# Reading an antibody interface on a DUF2789 protein

The starting design is an antibody Fv, a pair of heavy-chain and light-chain variable domains, with no reliably predicted way of sitting on its target, a DUF2789 domain-containing protein from Pseudomonadota. All structures and binding effects here are model predictions, and experiments might show something different.

Target: MQNHLRTLPELFAQLGLDETPEEFVRRHAPLAPDVALEEAPFWSDAQKAFLATELARDADWAILIDRLDARLRDAPDLPMH

Starting design: VH: QVQLVQSGAEVKKPGSSVKVSCKASGGTYRSYVISWVRQAPGQGLEWMGWIIPRFGIKNYAQKFQGRVIITADESSNTAYMELNSLKSEDTAVYYCAKLERRKSRSEERSSGRALGIWGQGTMVTVSS VL: DIVLTQTPLSLPVSLGDQASISCRSSQSILDSYGNNQLHWYLQKPGQSPKLLIYKVSDRESGVPDRFSGSGSGTDFTLKISRVEAEDLGVYFCSQVTSDIQFTFGAGTKLELK

In silico complex, binder last:
């Protein structure tokens, strides 16, 4: 039985992403309120299918996907200077 | 918010088929789940199956395996439910409904997964 | 298969009464996070069902606070503290599995005496 202590970096590995969750959020936040996470334009079709399936089936990754969603909507402004 | 608009009522003979449409509007391109539920006159609700229209991923209730075909046309945001070999007991209102995720206030709790948006229903009457 | 048993099937009331509707599951319906995906719908005459309460006790937006849900284990209850005319109709409990399999109770018709 998989436990729910998986991490965002592990989710990113499943998605084939090399960057850290923090770098990803900085690059893509904020996500518009009316766009579902799994439909955001920065995902590939394969990534969208994985996300949609995991969320719909309440699969092992669903809580982490919801956590990423929350970070993308509430991420701070990112002036890097 | 998404709205679901279904095709009109149909009168069918036993042994024939019916195909009900469900058009999603008021949203953009989405990877959401459309479920089909029917209700015979004066009776309860019976789940038939679901589809994720964007990807064609689907599942059928065991009772309807072999008789129901659920499809979608992503370009028109329309899902379809086809029921074959109709019998008089298939007389019902057929609903499409969208699975809604109601997010928890806590990131540690699962979202609610419920049918939050329903089409208006399509009456299908099967009689000889 | 999960069976949801609602009682009563018909619940005659006077306006202003408290109403209580029971839903019993044939087995545990906890999801993998330990939450019950037990929902309540109201179908008013001539209308589609509408979501009323989700995850046992959480009210859908716009649902008055006279509606409350509770329960644990396999026994769940919907209460209406003071029935109003717009509350009349058929109440269904429902559950959904992790594989998105839905079941519905048979319904409870809330109607005037």
């Amino acid at each position: 039985m998989q436990n729910h202590l998986r991490t965002l970096p592990e989710l990113f590995a499943q998605l084939g992403l090399d960057e850290t969750p923090e770098e990803f959020v900085r690059r893509h936040a904020p996500l518009a309120p009316d766009v579902a996470l799994e439909e955001a334009p920065f995902w590939s079709d394969a990534q969208k299918a994985f996300l949609a399936t995991e969320l719909a089936r309440d699969a092992d990754w669903a809580i982490l996907i919801d956590r990423l969603d929350a970070r993308l909507r509430d991420a701070p402004d990112l002036p890097m200077h | 918010q998404v709205q679901l608009v279904q095709s009109g009522a149909e009168v069918k003979k036993p042994g024939s088929s019916v195909k009900v449409s469900c058009k999603a509007s008021g949203g953009t391109y989405r990877s959401y789940v459309i479920s089909w539920v029917r209700q015979a006159p004066g009776q309860g609700l019976e789940w038939m199956g679901w589809i994720i229209p964007r990807f064609g991923i689907k599942n059928y209730a065991q009772k309807f395996q072999g008789r129901v075909i659920i499809t979608a046309d992503e370009s028109s945001n329309t899902a379809y439910m086809e029921l074959n070999s109709l019998k008089s007991e298939d007389t019902a209102v057929y609903y499409c409904a969208k699975l809604e995720r109601r997010k928890s206030r806590s990131e540690e709790r699962s979202s609610g997964r419920a049918l939050g948006i329903w089409g208006q229903g399509t009456m299908v009457t099967v009689s000889s | 298969d999960i069976v949801l048993t609602q009682t009563p099937l018909s619940l005659p009331v006077s306006l202003g009464d408290q109403a209580s509707i029971s839903c019993r599951s044939s087995q545990s319906i906890l999801d993998s996070y330990g939450n019950n995906q037990l929902h309540w719908y109201l179908q008013k005459p001539g209308q589609s069902p509408k979501l009323l309460i989700y995850k046992v006790s959480d009210r859908e937006s716009g649902v008055p606070d006279r509606f409350s849900g509770s329960g644990s284990g396999t026994d769940f209850t919907l209460k209406i503290s003071r029935v109003e005319a717009e509350d009349l109709g058929v109440y269904f409990c429902s559950q959904v599995t992790s594989d998105i399999q839905f079941t519905f109770g048979a319904g409870t018709k809330l109607e005037l005496k």

Residues are numbered sequentially along each chain. Each trial alters the template, meaning the best design so far.

## The heavy-chain loops

Q: Does heavy-chain R54→D, in CDR-H2, improve predicted binding?

A: No, it is a regression. The change reverses a charge, but neither design settles into a dependable pose, so contacts cannot tell us why.

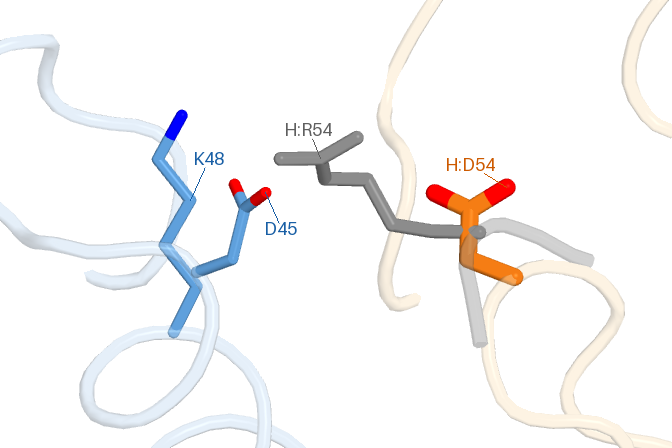
Heavy-chain R54→D with target D45 and K48; in close-ups the old side chain is gray, the new one orange and target residues blue. Throughout, dashed lines are the polar contacts of just the one model drawn; a bond that most other predictions lack is treated as absent in the text.

Q: Does heavy-chain S110→P, in CDR-H3, outperform the template in predicted binding?

A: Yes, it does, and it becomes the template. A credible pose now appears, with the proline resting against target D66. Proline restricts the backbone, so it may steady this long loop.

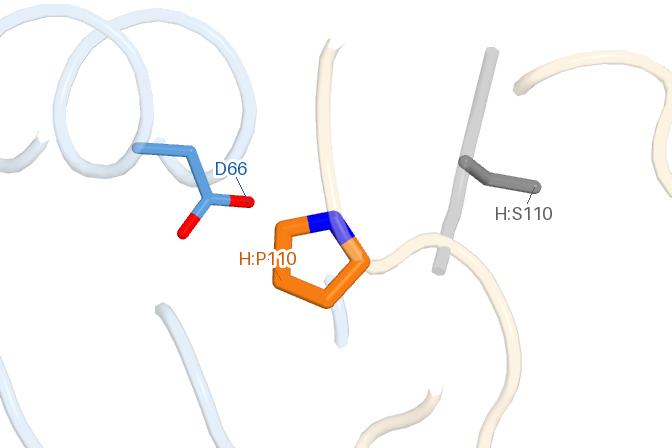
Heavy-chain S110→P with target D66, the two designs superimposed.

Q: Would heavy-chain R113→M, also in CDR-H3, be expected to outcompete the template?

A: No, plausibly it would lose. The arginine hydrogen-bonds to the backbone of target A56 and lies against target D58. Methionine offers length without charge or a side-chain hydrogen-bond donor, which may be why the pose becomes uncertain.

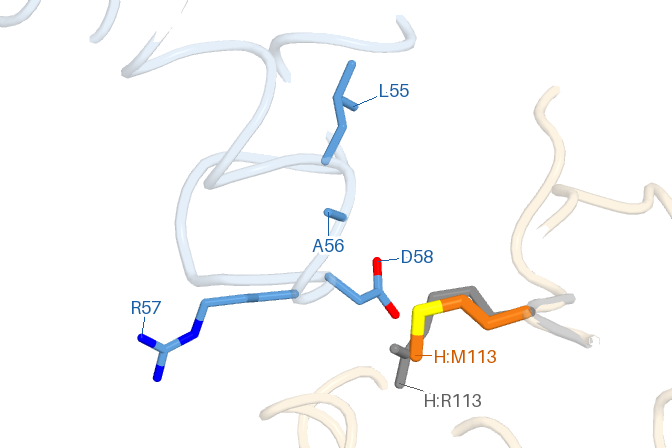
Heavy-chain R113→M with target L55, A56, R57 and D58, the two designs superimposed.

## Across CDR-H1, CDR-H2, CDR-H3 and the light chain

Q: Is predicted binding increased, decreased or unchanged by heavy-chain S31→D/P110→N/R113→V with light-chain Y33→I?

A: Greatly decreased. In the template, heavy-chain S31 hydrogen-bonds to target E39, where an aspartate could be repelled. Light-chain Y33 packs against target N3, D58 and I63 and bonds to the backbone of A59. The proline and arginine we just examined go too. No clear pose survives, and we cannot single out a culprit.

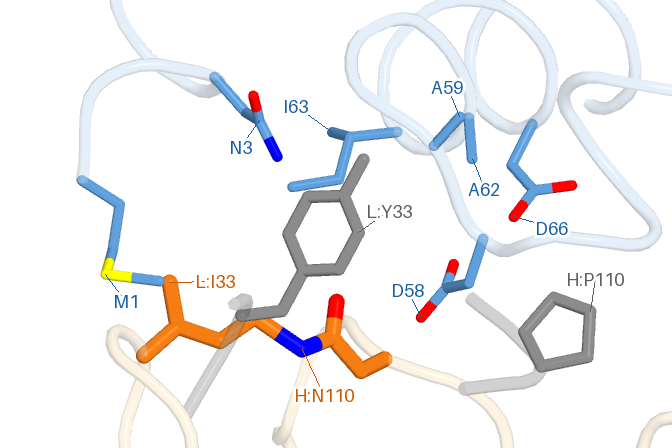
Light-chain Y33→I and heavy-chain P110→N with target residues including N3, D58, I63 and D66, the two designs superimposed.

Q: Is light-chain D99→R, in CDR-L3, predicted to be deleterious to binding?

A: Yes, severely. The aspartate only grazes target R57, yet the variant has no dependable pose. Placing one positive charge near another may be the trouble.

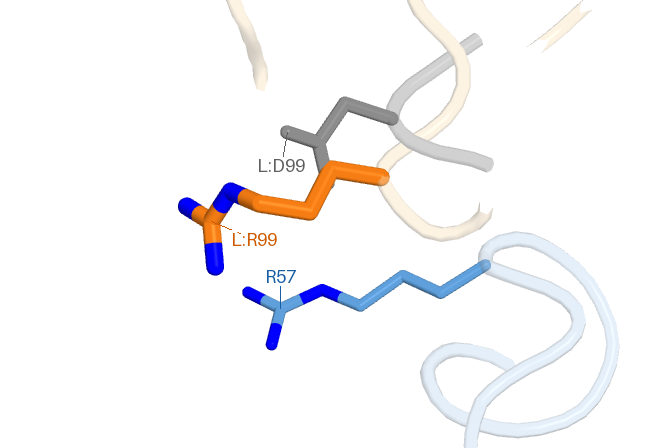
Light-chain D99→R with target R57.

Q: Should heavy-chain F55→Y, in CDR-H2, go into an affinity-maturation round?

A: No; it seems to undermine predicted binding badly. The phenylalanine lies along a target helix, against K48, A49 and A52. Tyrosine adds just a hydroxyl, yet the pose becomes unreliable. Perhaps this snug, largely nonpolar spot cannot accommodate it.

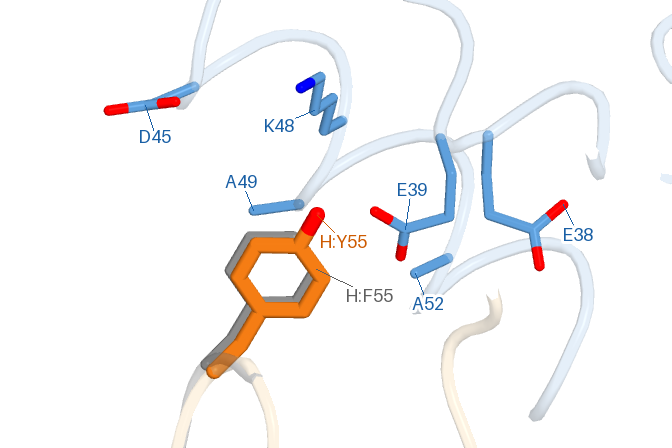
Heavy-chain F55→Y with target residues including K48, A49 and A52.

Q: Does heavy-chain R54→I/R109→K/P110→S with light-chain I29→L improve predicted binding?

A: No, this is a regression. In the template, heavy-chain R54 forms a salt bridge with target E39, though it sits near the like-charged K48, and heavy-chain R109 bridges to target D58 and D66. Light-chain I29 makes no lasting contact. The variant has no settled pose. Undoing the proline is a reasonable suspect, but it is not tested alone here.

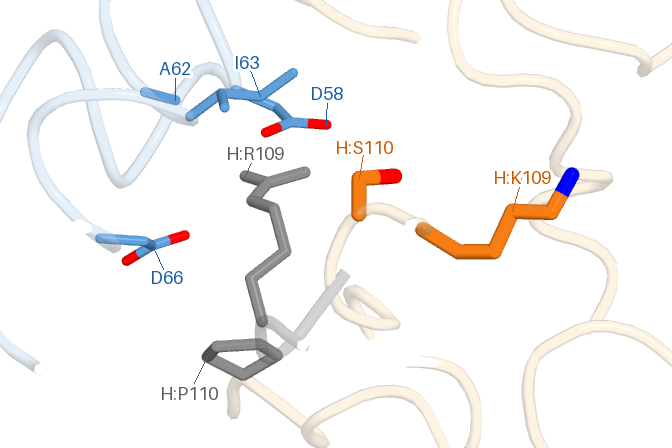
Heavy-chain R109→K/P110→S with target D58, A62, I63 and D66, the two designs superimposed.

Q: Does light-chain D31→N, in CDR-L1, outperform the template in predicted binding?

A: No, they perform alike, and the template stays. Asparagine turns a like-charge encounter with target D58 into a hydrogen bond. Heavy-chain S111 gains a hydrogen bond to target D66 and heavy-chain R113 a salt bridge to target D58, but heavy-chain R109 lets go of D66. The gains and losses may cancel.

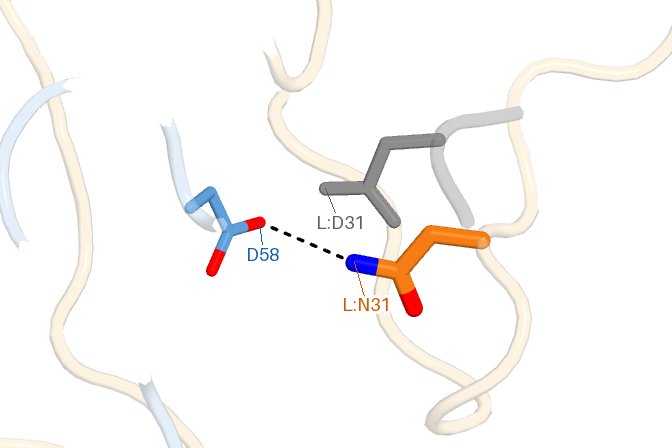
Light-chain D31→N with target D58.

Q: Would heavy-chain E108→D, in CDR-H3, be expected to outcompete the template?

A: Plausibly not; they look evenly matched, so we keep the glutamate. Neither acid touches the target consistently, and shortening it preserves the charge.

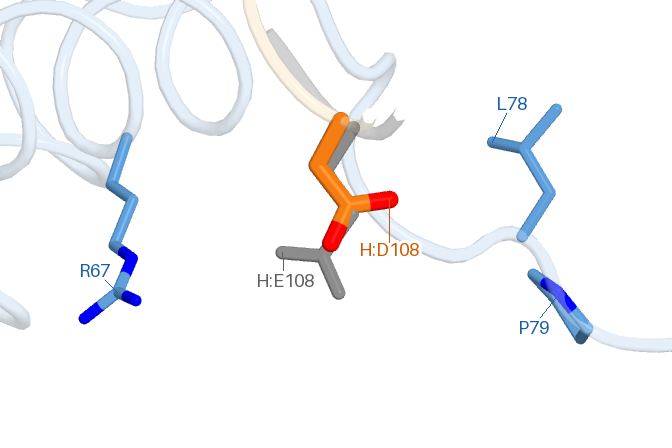
Heavy-chain E108→D with target R67, L78 and P79.

Q: Is predicted binding increased, decreased or unchanged by heavy-chain Y29→S/R30→Y/E107→L/R109→K?

A: Greatly increased, and this becomes the template. In CDR-H1, S29 hydrogen-bonds to target E39, which the old tyrosine only brushed. Y30 keeps the arginine's packing against E39, adds a bond through its own backbone, and hydrogen-bonds to target K48.

In CDR-H3, the glutamate at 107 had no steady partner, whereas L107 packs against target D66 and R67 and bonds to R67 through its backbone. Heavy-chain L99 and R101 also pick up contacts with target A56 and L55, respectively.

There are costs. Heavy-chain K109 gives up the arginine's salt bridges and merely skims target I63, while light-chain Y33 loses contact with target D58 and A59. A better fit across both heavy-chain loops may outweigh this, though no single change can take the credit.

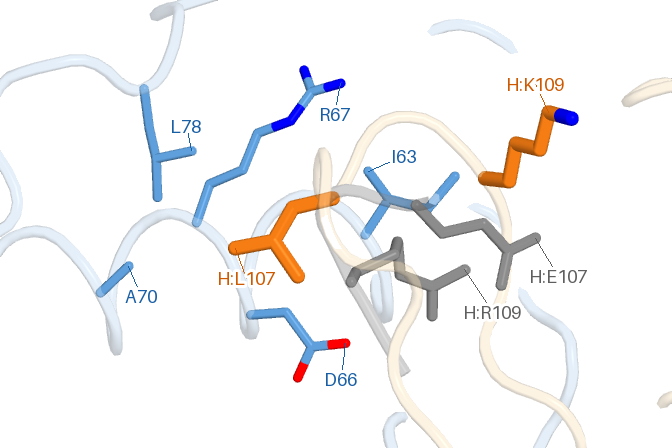
Heavy-chain E107→L/R109→K with target I63, D66, R67, A70 and L78, the two designs superimposed.

Q: Is heavy-chain Y30→K/R113→I with light-chain I29→L/S98→D predicted to be deleterious to binding?

A: Yes, it is. Heavy-chain K30 keeps a backbone bond to target E39 but loses the ring's packing and the bond to target K48. Its neighbours S29 and S31 also lose contacts with E39, although heavy-chain R54 gains a salt bridge there. Heavy-chain I113 only brushes target L55 and A56, forfeiting the arginine's bond to A56 and salt bridge to D58. Both light-chain positions make little or no contact, so the heavy-chain losses are the likelier explanation.

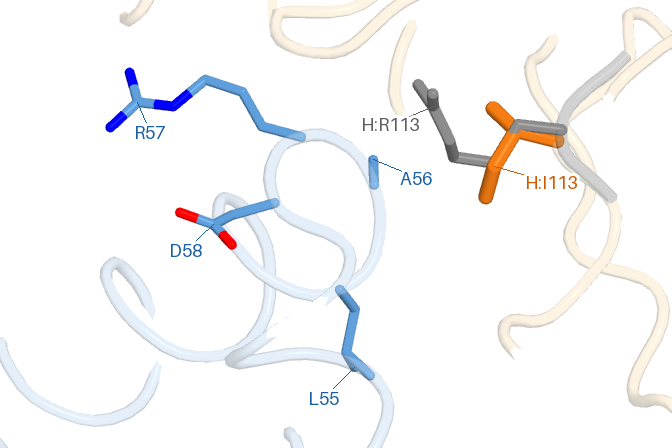
Heavy-chain R113→I with target L55, A56, R57 and D58.

## Within CDR-H3

Q: Should heavy-chain S111→A go into an affinity-maturation round?

A: Yes; it seems to boost predicted binding, and it becomes the template. The serine hydrogen-bonds to target D66, while alanine hardly reaches it, so the contacts do not explain the gain. An exposed hydrogen bond competes with water and may be worth little.

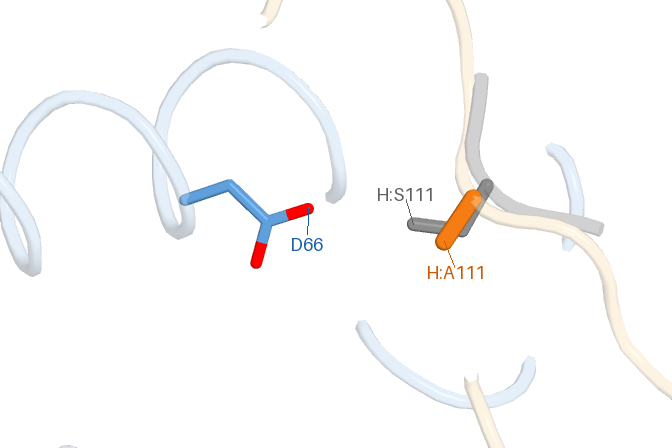
Heavy-chain S111→A with target D66.

Q: Does heavy-chain E108→P improve predicted binding?

A: No, it is a large regression. Both residues only graze target I63 and R67. The losses appear over in CDR-H1, where S29 and Y30 lose hydrogen bonds to target E39, and Y30 its bond to target K48. Since aspartate was tolerated here earlier, proline may be bending the loop and shifting the whole antibody.

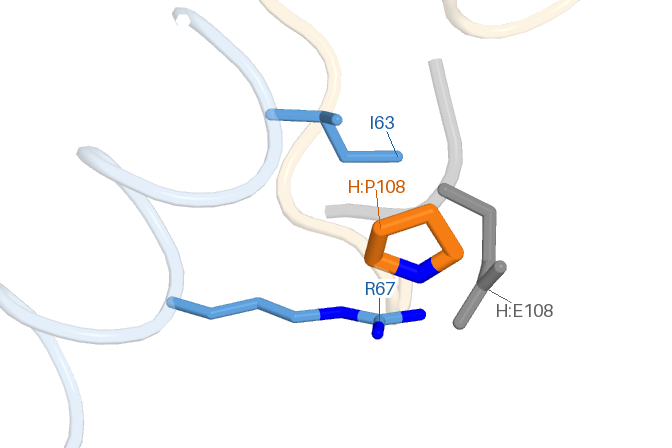
Heavy-chain E108→P with target I63 and R67.

Q: Does heavy-chain K109→L outperform the template in predicted binding?

A: No, they perform alike, and the lysine stays. Either side chain just skims target I63, suggesting that this position no longer needs a charge.

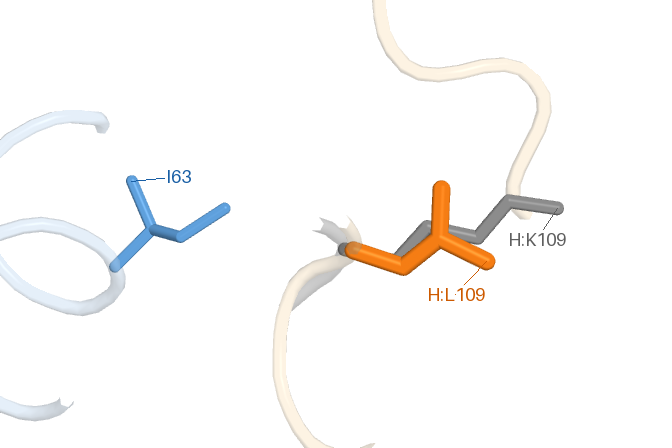
Heavy-chain K109→L with target I63.

## CDR-L2 and CDR-H2

Q: Would light-chain D58→N, in CDR-L2, be expected to outcompete the template?

A: Plausibly not; they look evenly matched, and the template stands. Neither residue makes steady contact with the target, so removing the charge probably matters little.

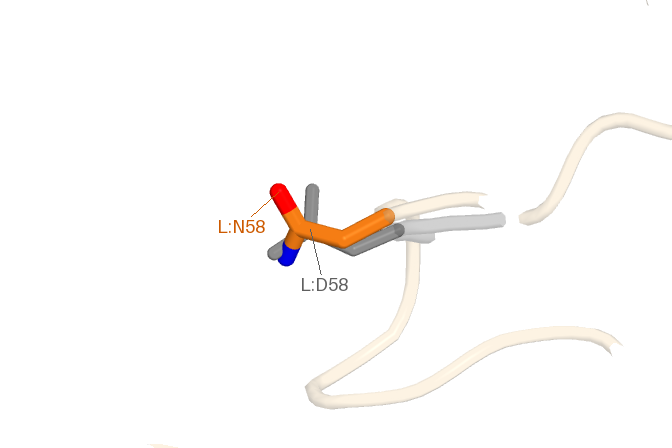
Light-chain D58→N, with no target residue near enough to draw.

Q: Is predicted binding increased, decreased or unchanged by heavy-chain F55→V?

A: Decreased. Phenylalanine covers target K48, A49 and A52, while valine reaches only A49. Heavy-chain Y30 also loses its packing and hydrogen bonds with target E39. Together with the tyrosine result, this suggests that the site prefers a large nonpolar ring with no polar tip.

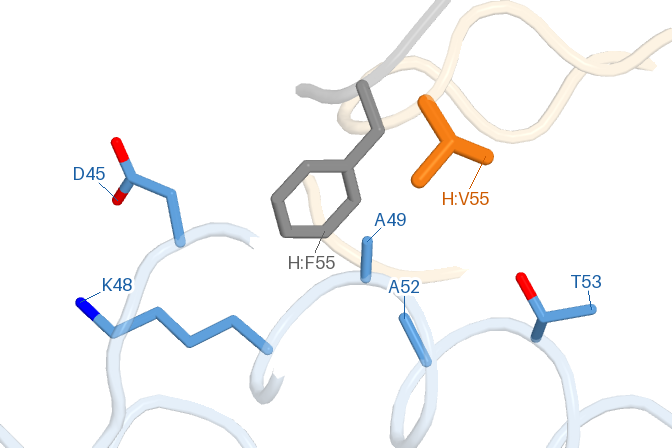
Heavy-chain F55→V with target D45, K48, A49, A52 and T53.

## What the target asks of a binder

The best design carries heavy-chain Y29→S/R30→Y/E107→L/R109→K/S110→P/S111→A and the original light chain. Its predicted binding is far better than that of the start, and its interface is modelled with moderate confidence.

Final design: VH: QVQLVQSGAEVKKPGSSVKVSCKASGGTSYSYVISWVRQAPGQGLEWMGWIIPRFGIKNYAQKFQGRVIITADESSNTAYMELNSLKSEDTAVYYCAKLERRKSRSLEKPAGRALGIWGQGTMVTVSS VL: DIVLTQTPLSLPVSLGDQASISCRSSQSILDSYGNNQLHWYLQKPGQSPKLLIYKVSDRESGVPDRFSGSGSGTDFTLKISRVEAEDLGVYFCSQVTSDIQFTFGAGTKLELK

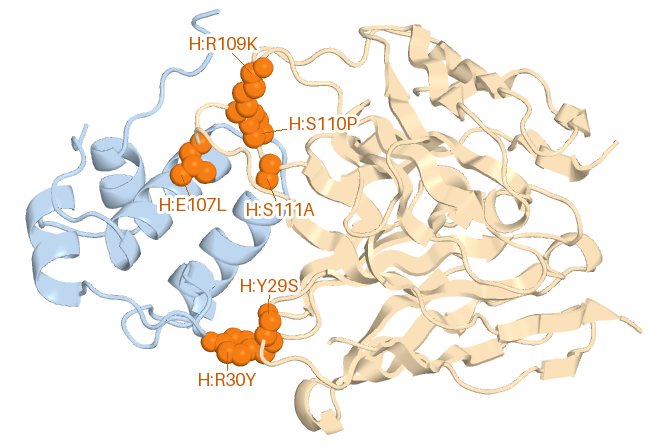
The whole final complex, with the target pale blue, the binder pale orange and side chains that differ from the start as orange spheres.

Around target E39 and K48, the predictions favor hydrogen-bonding side chains: heavy-chain S29, Y30 and S31, although none was tested alone. Along the helix bearing target A49, A52 and T53, they favor nonpolar packing from heavy-chain F55 and I52.

The target's other acidic residues pair with positive side chains in the final model: heavy-chain R113 with D58, R101 with D66, K103 with D69 and R54 with D45. Every variant that replaces R113 fares worse, while R101 and K103 go untested. Heavy-chain L107 packs against target D66 and R67, and P110 against target D58 and I63, with a small alanine preferred at heavy-chain 111. Light-chain Y33 contacts target H4, D60 and I63, and light-chain I100 rests on target A56 and R57.

The predictions argue against tyrosine or valine at heavy-chain 55, proline at heavy-chain 108 and arginine at light-chain 99. They leave more freedom at heavy-chain 109 and light-chain 31 and 58.